Interviewer: This site on a Schistosoma ADF-H domain-containing protein sets exposed hydrophobic side chains beside charged ones, so a binder must cover the former without stranding the latter away from water.

The target sequence is: MSSGIKPSAKCEATYKELKMDHCHRYILFKIVNNQIDVIKIAPRGETISQFQDEVMKHQHTGCYGVLDYECEGVKGSNLIYFSLVSDSAPLIARILHATTRMTLKSSFDGIKTDIEAHDINELMEKLKTSSATDKRKIR

The starting minibinder, 63 residues long, is: QRLSRRERRRFVREYARIARRSGLRPTREEIRAHAEAVGLDPDQIQRIAPAIIRELRRLRRRQ

Predicted complex (target, then binder):
Amino acid sequence: MSSGIKPSAKCEATYKELKMDHCHRYILFKIVNNQIDVIKIAPRGETISQFQDEVMKHQHTGCYGVLDYECEGVKGSNLIYFSLVSDSAPLIARILHATTRMTLKSSFDGIKTDIEAHDINELMEKLKTSSATDKRKIR
Amino acid sequence: QRLSRRERRRFVREYARIARRSGLRPTREEIRAHAEAVGLDPDQIQRIAPAIIRELRRLRRRQ
């Protein structure tokens, strides 16, 4: 671990629920008190607009997430790992975020796509591109 | 905190990438302060700071 910051047990446990049971739309993670912790577990019914609004709250401090893309009527997993921290965030926050993101990712087996974004618009654009490349559509 | 060789290389690369993206030219003192803030071992910081400066110079030459 490059910064001494480790995921809480809840990070991996919640990820496994999403991956194996398909019970969440996305999970958000954040560095809190020198540990990576779960800050949001979103139900399958949450809209893309609600996702965007929620993630945007954390762009100036940095956050990470796993998002499960699923086409209506088609069972399957397209697990996308993402990280978001604004370029306007303090340098130390951006460094901590960048060095910690790979540590968190290593806890998540089965990630298909890794997106690193520096503003909400970039994140949404990259999500759309990933969705367009995948023959399944986000519902 | 003592980093493995892989972790050290990652820190150097990420720091330099962020500094370049931000248009920053950090001094060794600034790098040391940032590395200390994230809890890195002092002996490791002495090795990391010059490596970051070298990597940042390398990245700027390739533009």

How do they meet?

Designer: Binder helices 1 and 2 lie against a target helix bearing L91, I92, R94 and I95, with target D87 and E116 nearby. All structures and outcomes here are computed, not measured.

Interviewer: With that minibinder as the parent sequence, what do L3R, F11I and R17L do together?

Designer: Predicted binding is reduced, and no reliable pose emerges. In the parent, loop residue L3 touches target S2, while on helix 1, F11 covers target I95 and T99 and R17 pairs with target E116. Losing any of these could matter.

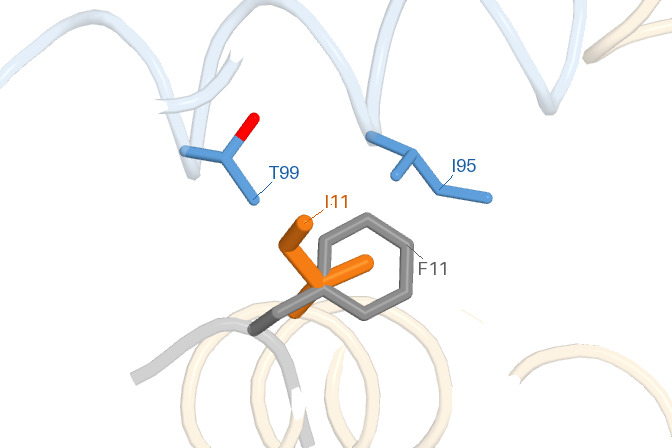
F11I beside target I95 and T99, with the old side chain gray, the new one orange and target residues blue. The close-ups each come from a single predicted structure, whose polar contacts are dashed; the text goes by what most predictions agree on, which may be fewer bonds.

Interviewer: And H34M, on helix 2?

Designer: Predicted affinity increases greatly, making this the parent sequence. Methionine meets the same target L91, I92 and I95 as histidine, but its flexible, nonpolar chain may fit them better in this background. Binder R10 and L40 also gain contacts, while A37 loosens.

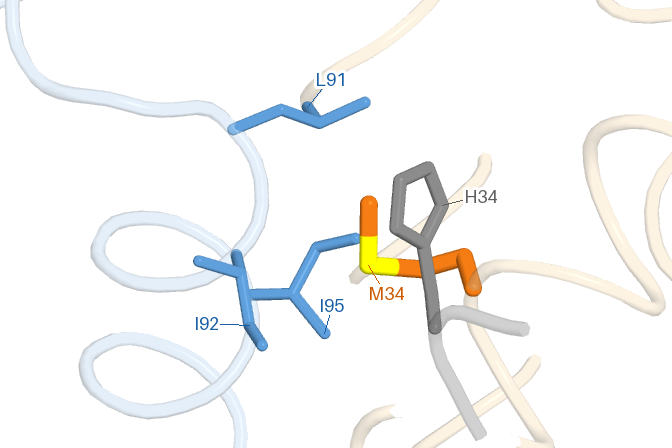
H34M against target L91, I92 and I95.

Interviewer: What about E7Q, M34H and A35I?

Designer: That design is predicted to be strongly deleterious. Position 7 on helix 1 loses target S3, and position 35 makes no lasting contact either way. Undoing the methionine is a plausible cause, though not isolated here.

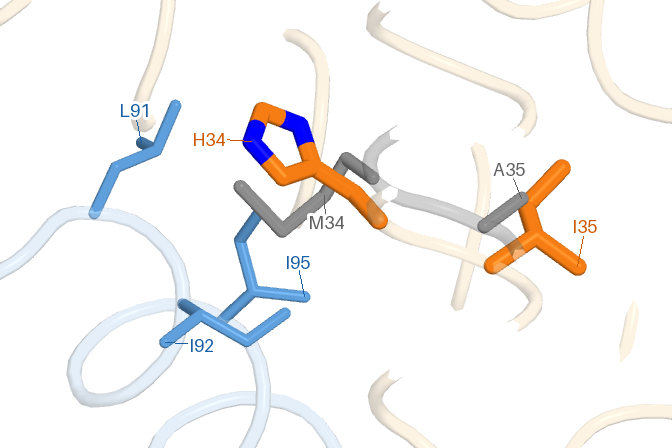
M34H and A35I with target L91, I92 and I95.

Interviewer: How do L3F, E7Q and S22G fare?

Designer: Predicted affinity decreases sharply, leaving the pose uncertain. The parent's L3 and E7 lie by the target's N-terminus, and S22, on helix 1, hydrogen-bonds to target R94. Glycine lacks that hydroxyl, but the three effects cannot be separated.

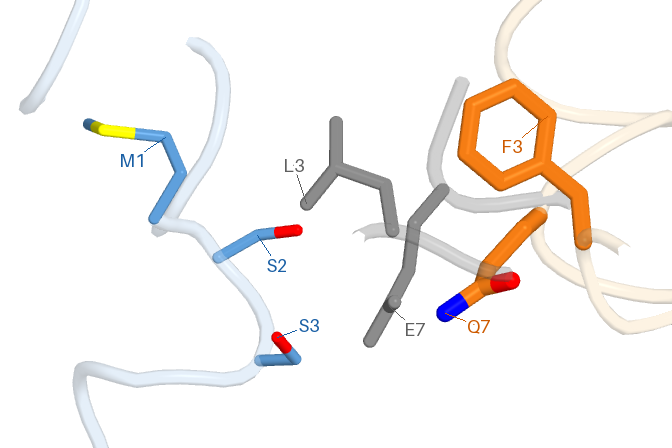
E7Q and L3F overlaid on the parent's pose, near target M1, S2 and S3.

Interviewer: What does A37I do alone?

Designer: Predicted binding is greatly reduced, with no dependable placement. A37, on helix 2, only grazes target I92, so there might seem to be room, but a branched side chain may crowd it.

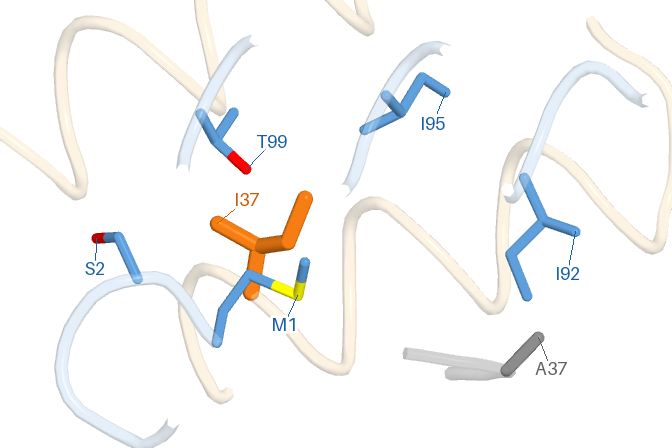
A37I overlaid on the parent's pose, near target I92, I95 and T99.

Interviewer: And L3V, R21L and A37G?

Designer: They are predicted to be strongly deleterious, and the pose is unresolved. L3 and A37 make only glancing contacts in the parent, whereas R21, on helix 1, salt-bridges target D87 and hydrogen-bonds to target H118. Leucine can do neither, making it the leading suspect.

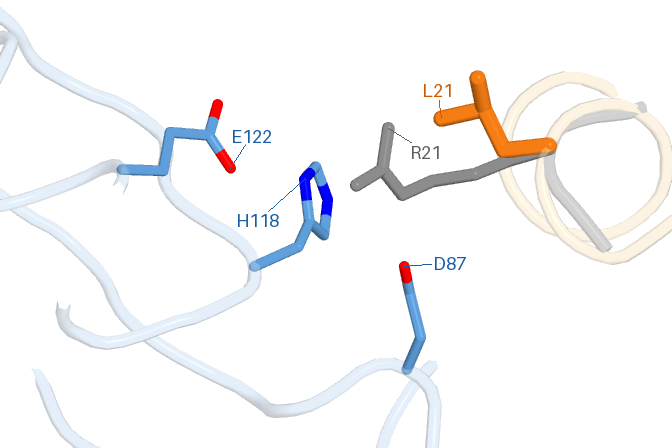
R21L overlaid on the parent's pose, near target D87, H118 and E122.

Interviewer: What about L24D, in the loop between those helices?

Designer: Predicted affinity decreases steeply, without a trustworthy pose. L24 rests on target L91, so aspartate presumably trades hydrophobic contact for a charge that this background does not accommodate.

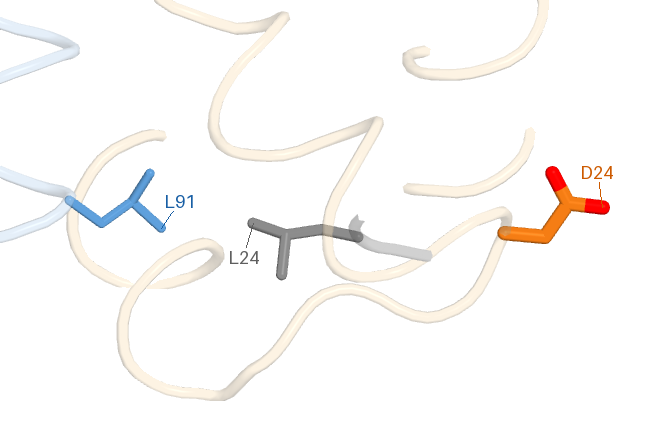
L24D overlaid on the parent's pose, beside target L91.

Interviewer: And S22Y?

Designer: Predicted binding is much reduced, and the binder has no clear placement. Serine's hydrogen bond to target R94 suggests close quarters, where a tyrosine ring may not fit.

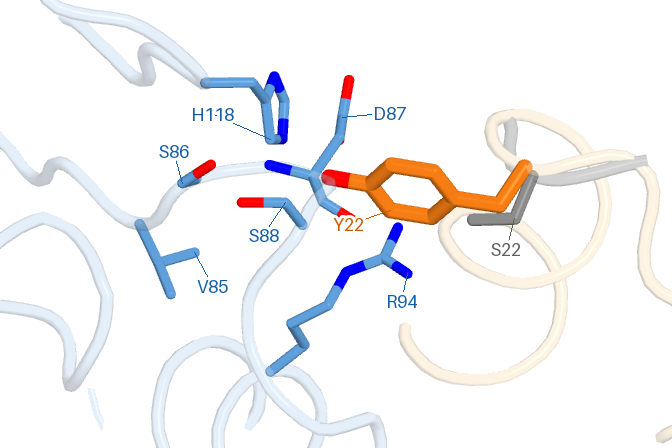
S22Y overlaid on the parent's pose, near target D87, R94 and H118.

Interviewer: What happens with L40W?

Designer: It is predicted to be deleterious. This loop position exchanges target M1 for target L96. Both contacts are hydrophobic, so they do not explain the decline.

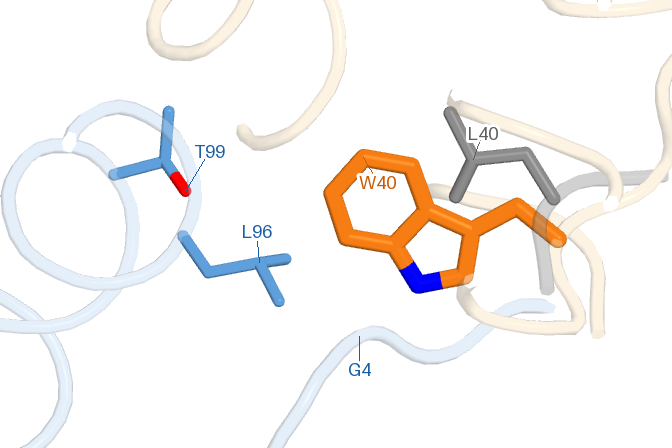
L40W near target G4, L96 and T99, with the parent overlaid on the new pose.

Interviewer: How about R10F, I18V and L24D?

Designer: Predicted affinity decreases greatly. On helix 1, F10 keeps target T99 and adds M102, and V18 retains target R94 and I95. D24 still meets target L91 but has no salt bridge. That unpaired charge may contribute, as may contacts lost by binder E14 and L40.

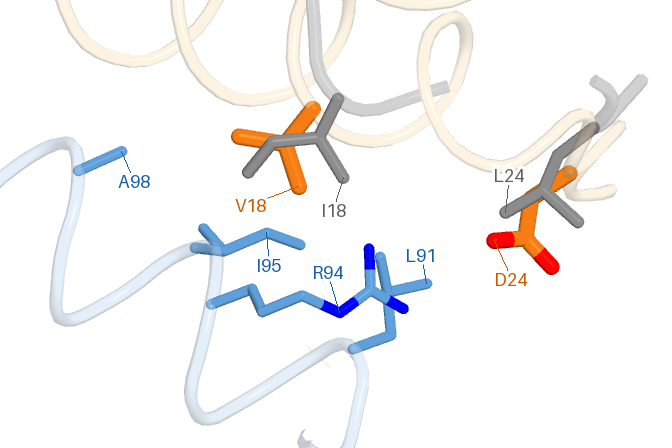
I18V and L24D with target L91, R94, I95 and A98.

Interviewer: What does S22E do?

Designer: This replacement is predicted to be strongly deleterious. Glutamate could in principle turn the hydrogen bond with target R94 into a salt bridge, but no credible pose appears. Its length, or repulsion from target D87, may interfere.

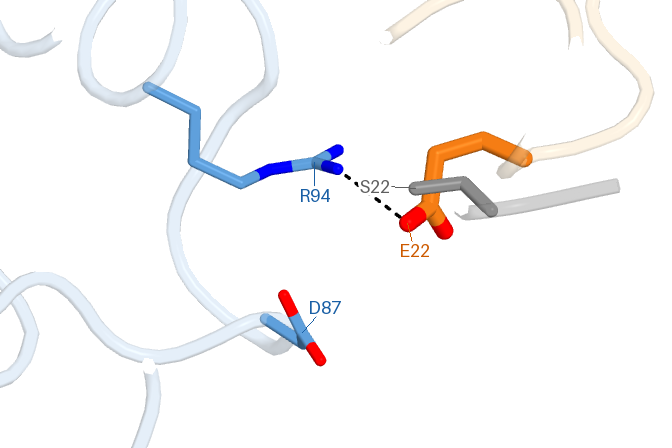
S22E beside target D87 and R94.

Interviewer: And I18R, L24F and V38I?

Designer: Predicted binding is sharply reduced, with the pose undetermined. In the parent, I18 lies on target R94 and I95, L24 on target L91, and helix 2's V38 on target M1, I92 and L96. All three grow, and arginine might also repel target R94.

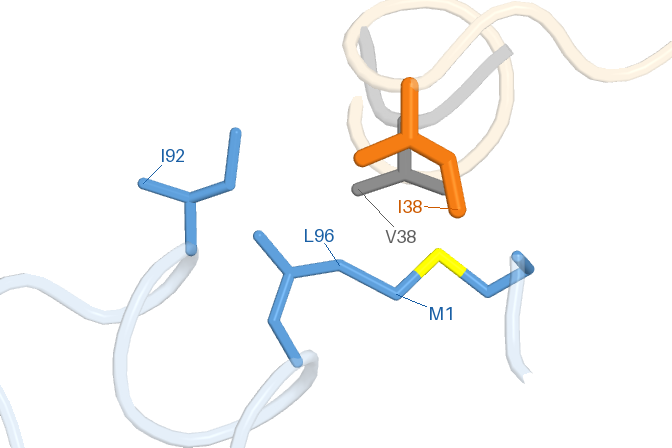
V38I overlaid on the parent's pose, near target M1, I92 and L96.

Interviewer: What about M34W?

Designer: Predicted affinity decreases greatly, and no convincing complex forms. The rigid indole is probably too bulky for methionine's place against target L91, I92 and I95.

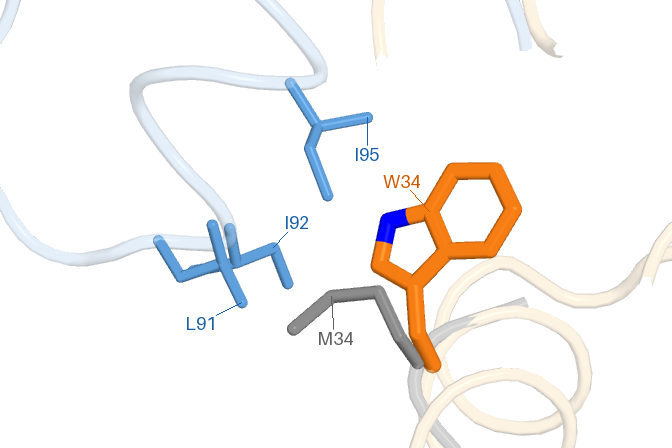
M34W overlaid on the parent's pose, against target L91, I92 and I95.

Interviewer: And L3F by itself?

Designer: It is predicted to be beneficial and joins the parent sequence. Leucine only brushes target M1 and S3, whereas phenylalanine settles against target S2 and S3, perhaps through its broader surface. Binder L40 loses target M1. The earlier decline with L3F therefore seems to involve E7Q or S22G.

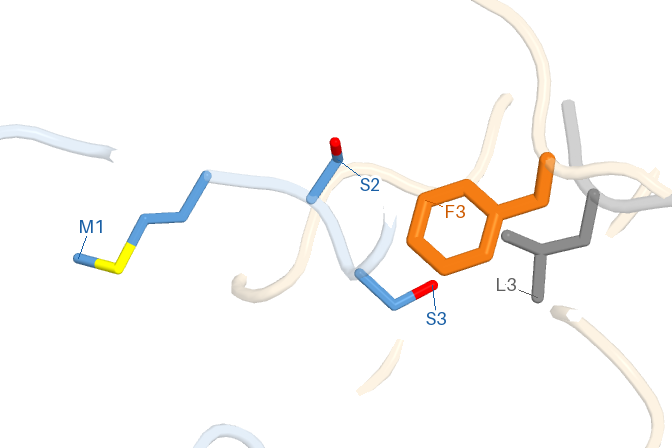
L3F beside target M1, S2 and S3.

Interviewer: How do E7D, I18Y and M34V fare?

Designer: Predicted binding is greatly reduced, with no reliable pose. E7 hardly reaches target G4, so the likelier causes are I18 and M34, which both contact target I95. Tyrosine may be too large and valine too short.

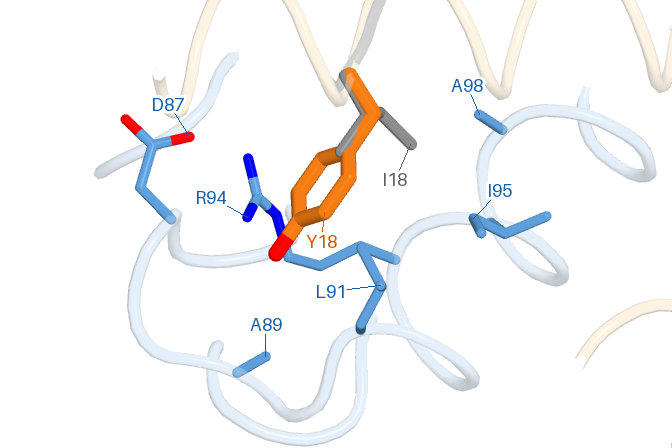
I18Y overlaid on the parent's pose, near target L91, R94 and I95.

Interviewer: What about S22G, L24D and M34H together?

Designer: Predicted binding is improved, and this becomes the parent sequence, although each replacement appears in an earlier, much poorer design. G22 gives up the hydrogen bond to target R94, which now forms a salt bridge with binder D24 and a hydrogen bond with the backbone of binder I18. D24 stays on target L91, while H34 keeps target L91 and I92 but loses I95. Glycine may make room for the arginine to reach its new partners, though no single replacement can take the credit.

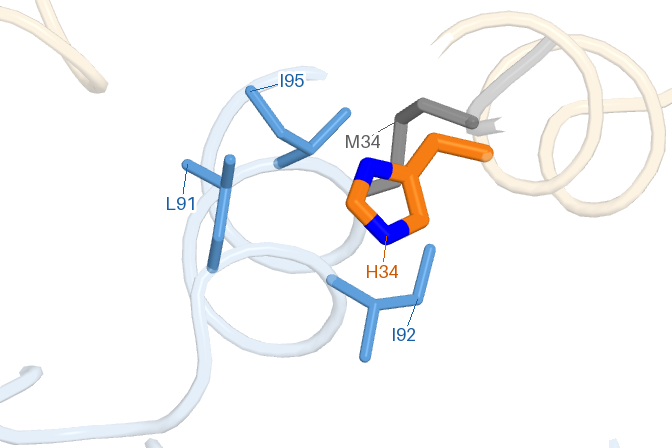
M34H with target L91, I92 and I95.

Interviewer: And E14L, R21Y and A37Q?

Designer: The design is predicted to be strongly deleterious, its pose uncertain. E14L removes a negative charge on helix 1 near target E116, which might help alone. But tyrosine cannot keep R21's salt bridge to target D87, and glutamine may crowd A37's spot on target I92.

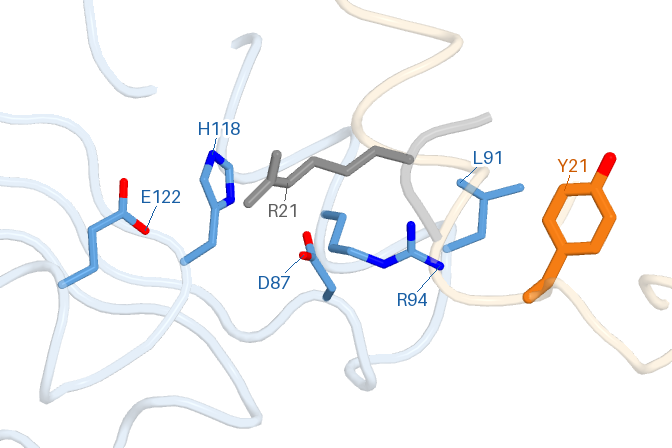
R21Y overlaid on the parent's pose, near target D87, R94 and H118.

Interviewer: What does R21N do alone?

Designer: Predicted affinity decreases sharply. The binder shifts, and N21 merely skims target S3 instead of engaging target D87 and H118. This suggests that arginine's reach and charge help hold the binder in place.

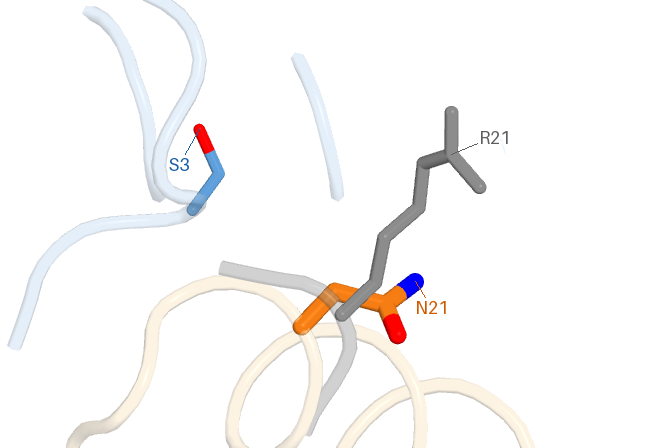
R21N near target S3, with the parent overlaid on the new pose.

Interviewer: Which design is best overall?

Designer: The one carrying L3F, S22G and L24D, with histidine restored at 34. Its predicted binding is greatly improved over the start, and its interface is modelled with confidence.

Its sequence is: QRFSRRERRRFVREYARIARRGGDRPTREEIRAHAEAVGLDPDQIQRIAPAIIRELRRLRRRQ

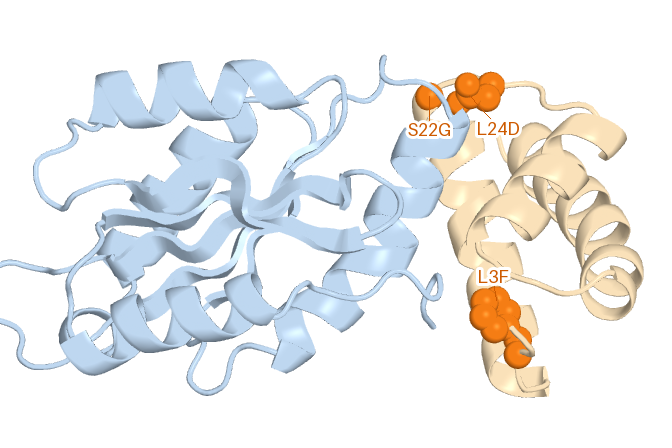
The final complex, with the target pale blue, the binder pale orange and side chains differing from the start as orange spheres.

Interviewer: So what does this target want from a binder?

Designer: The predictions favor hydrophobic cover for target L91, I92 and I95, supplied by binder F11, Y15, I18 and a small A37, plus phenylalanine at 3 against the target's N-terminus. Position 34 takes methionine or histidine, depending on the background. At the charged edge, they favor arginine at 21 for target D87 and a polar partner for target R94: serine at 22, or aspartate at 24 in the company of G22 and H34.

They disfavor larger side chains at 22 and 37, tryptophan at 34 or 40, losing R21, and introducing D24 alone. A charge beside this hydrophobic patch appears to pay only when its neighbours let it find a partner.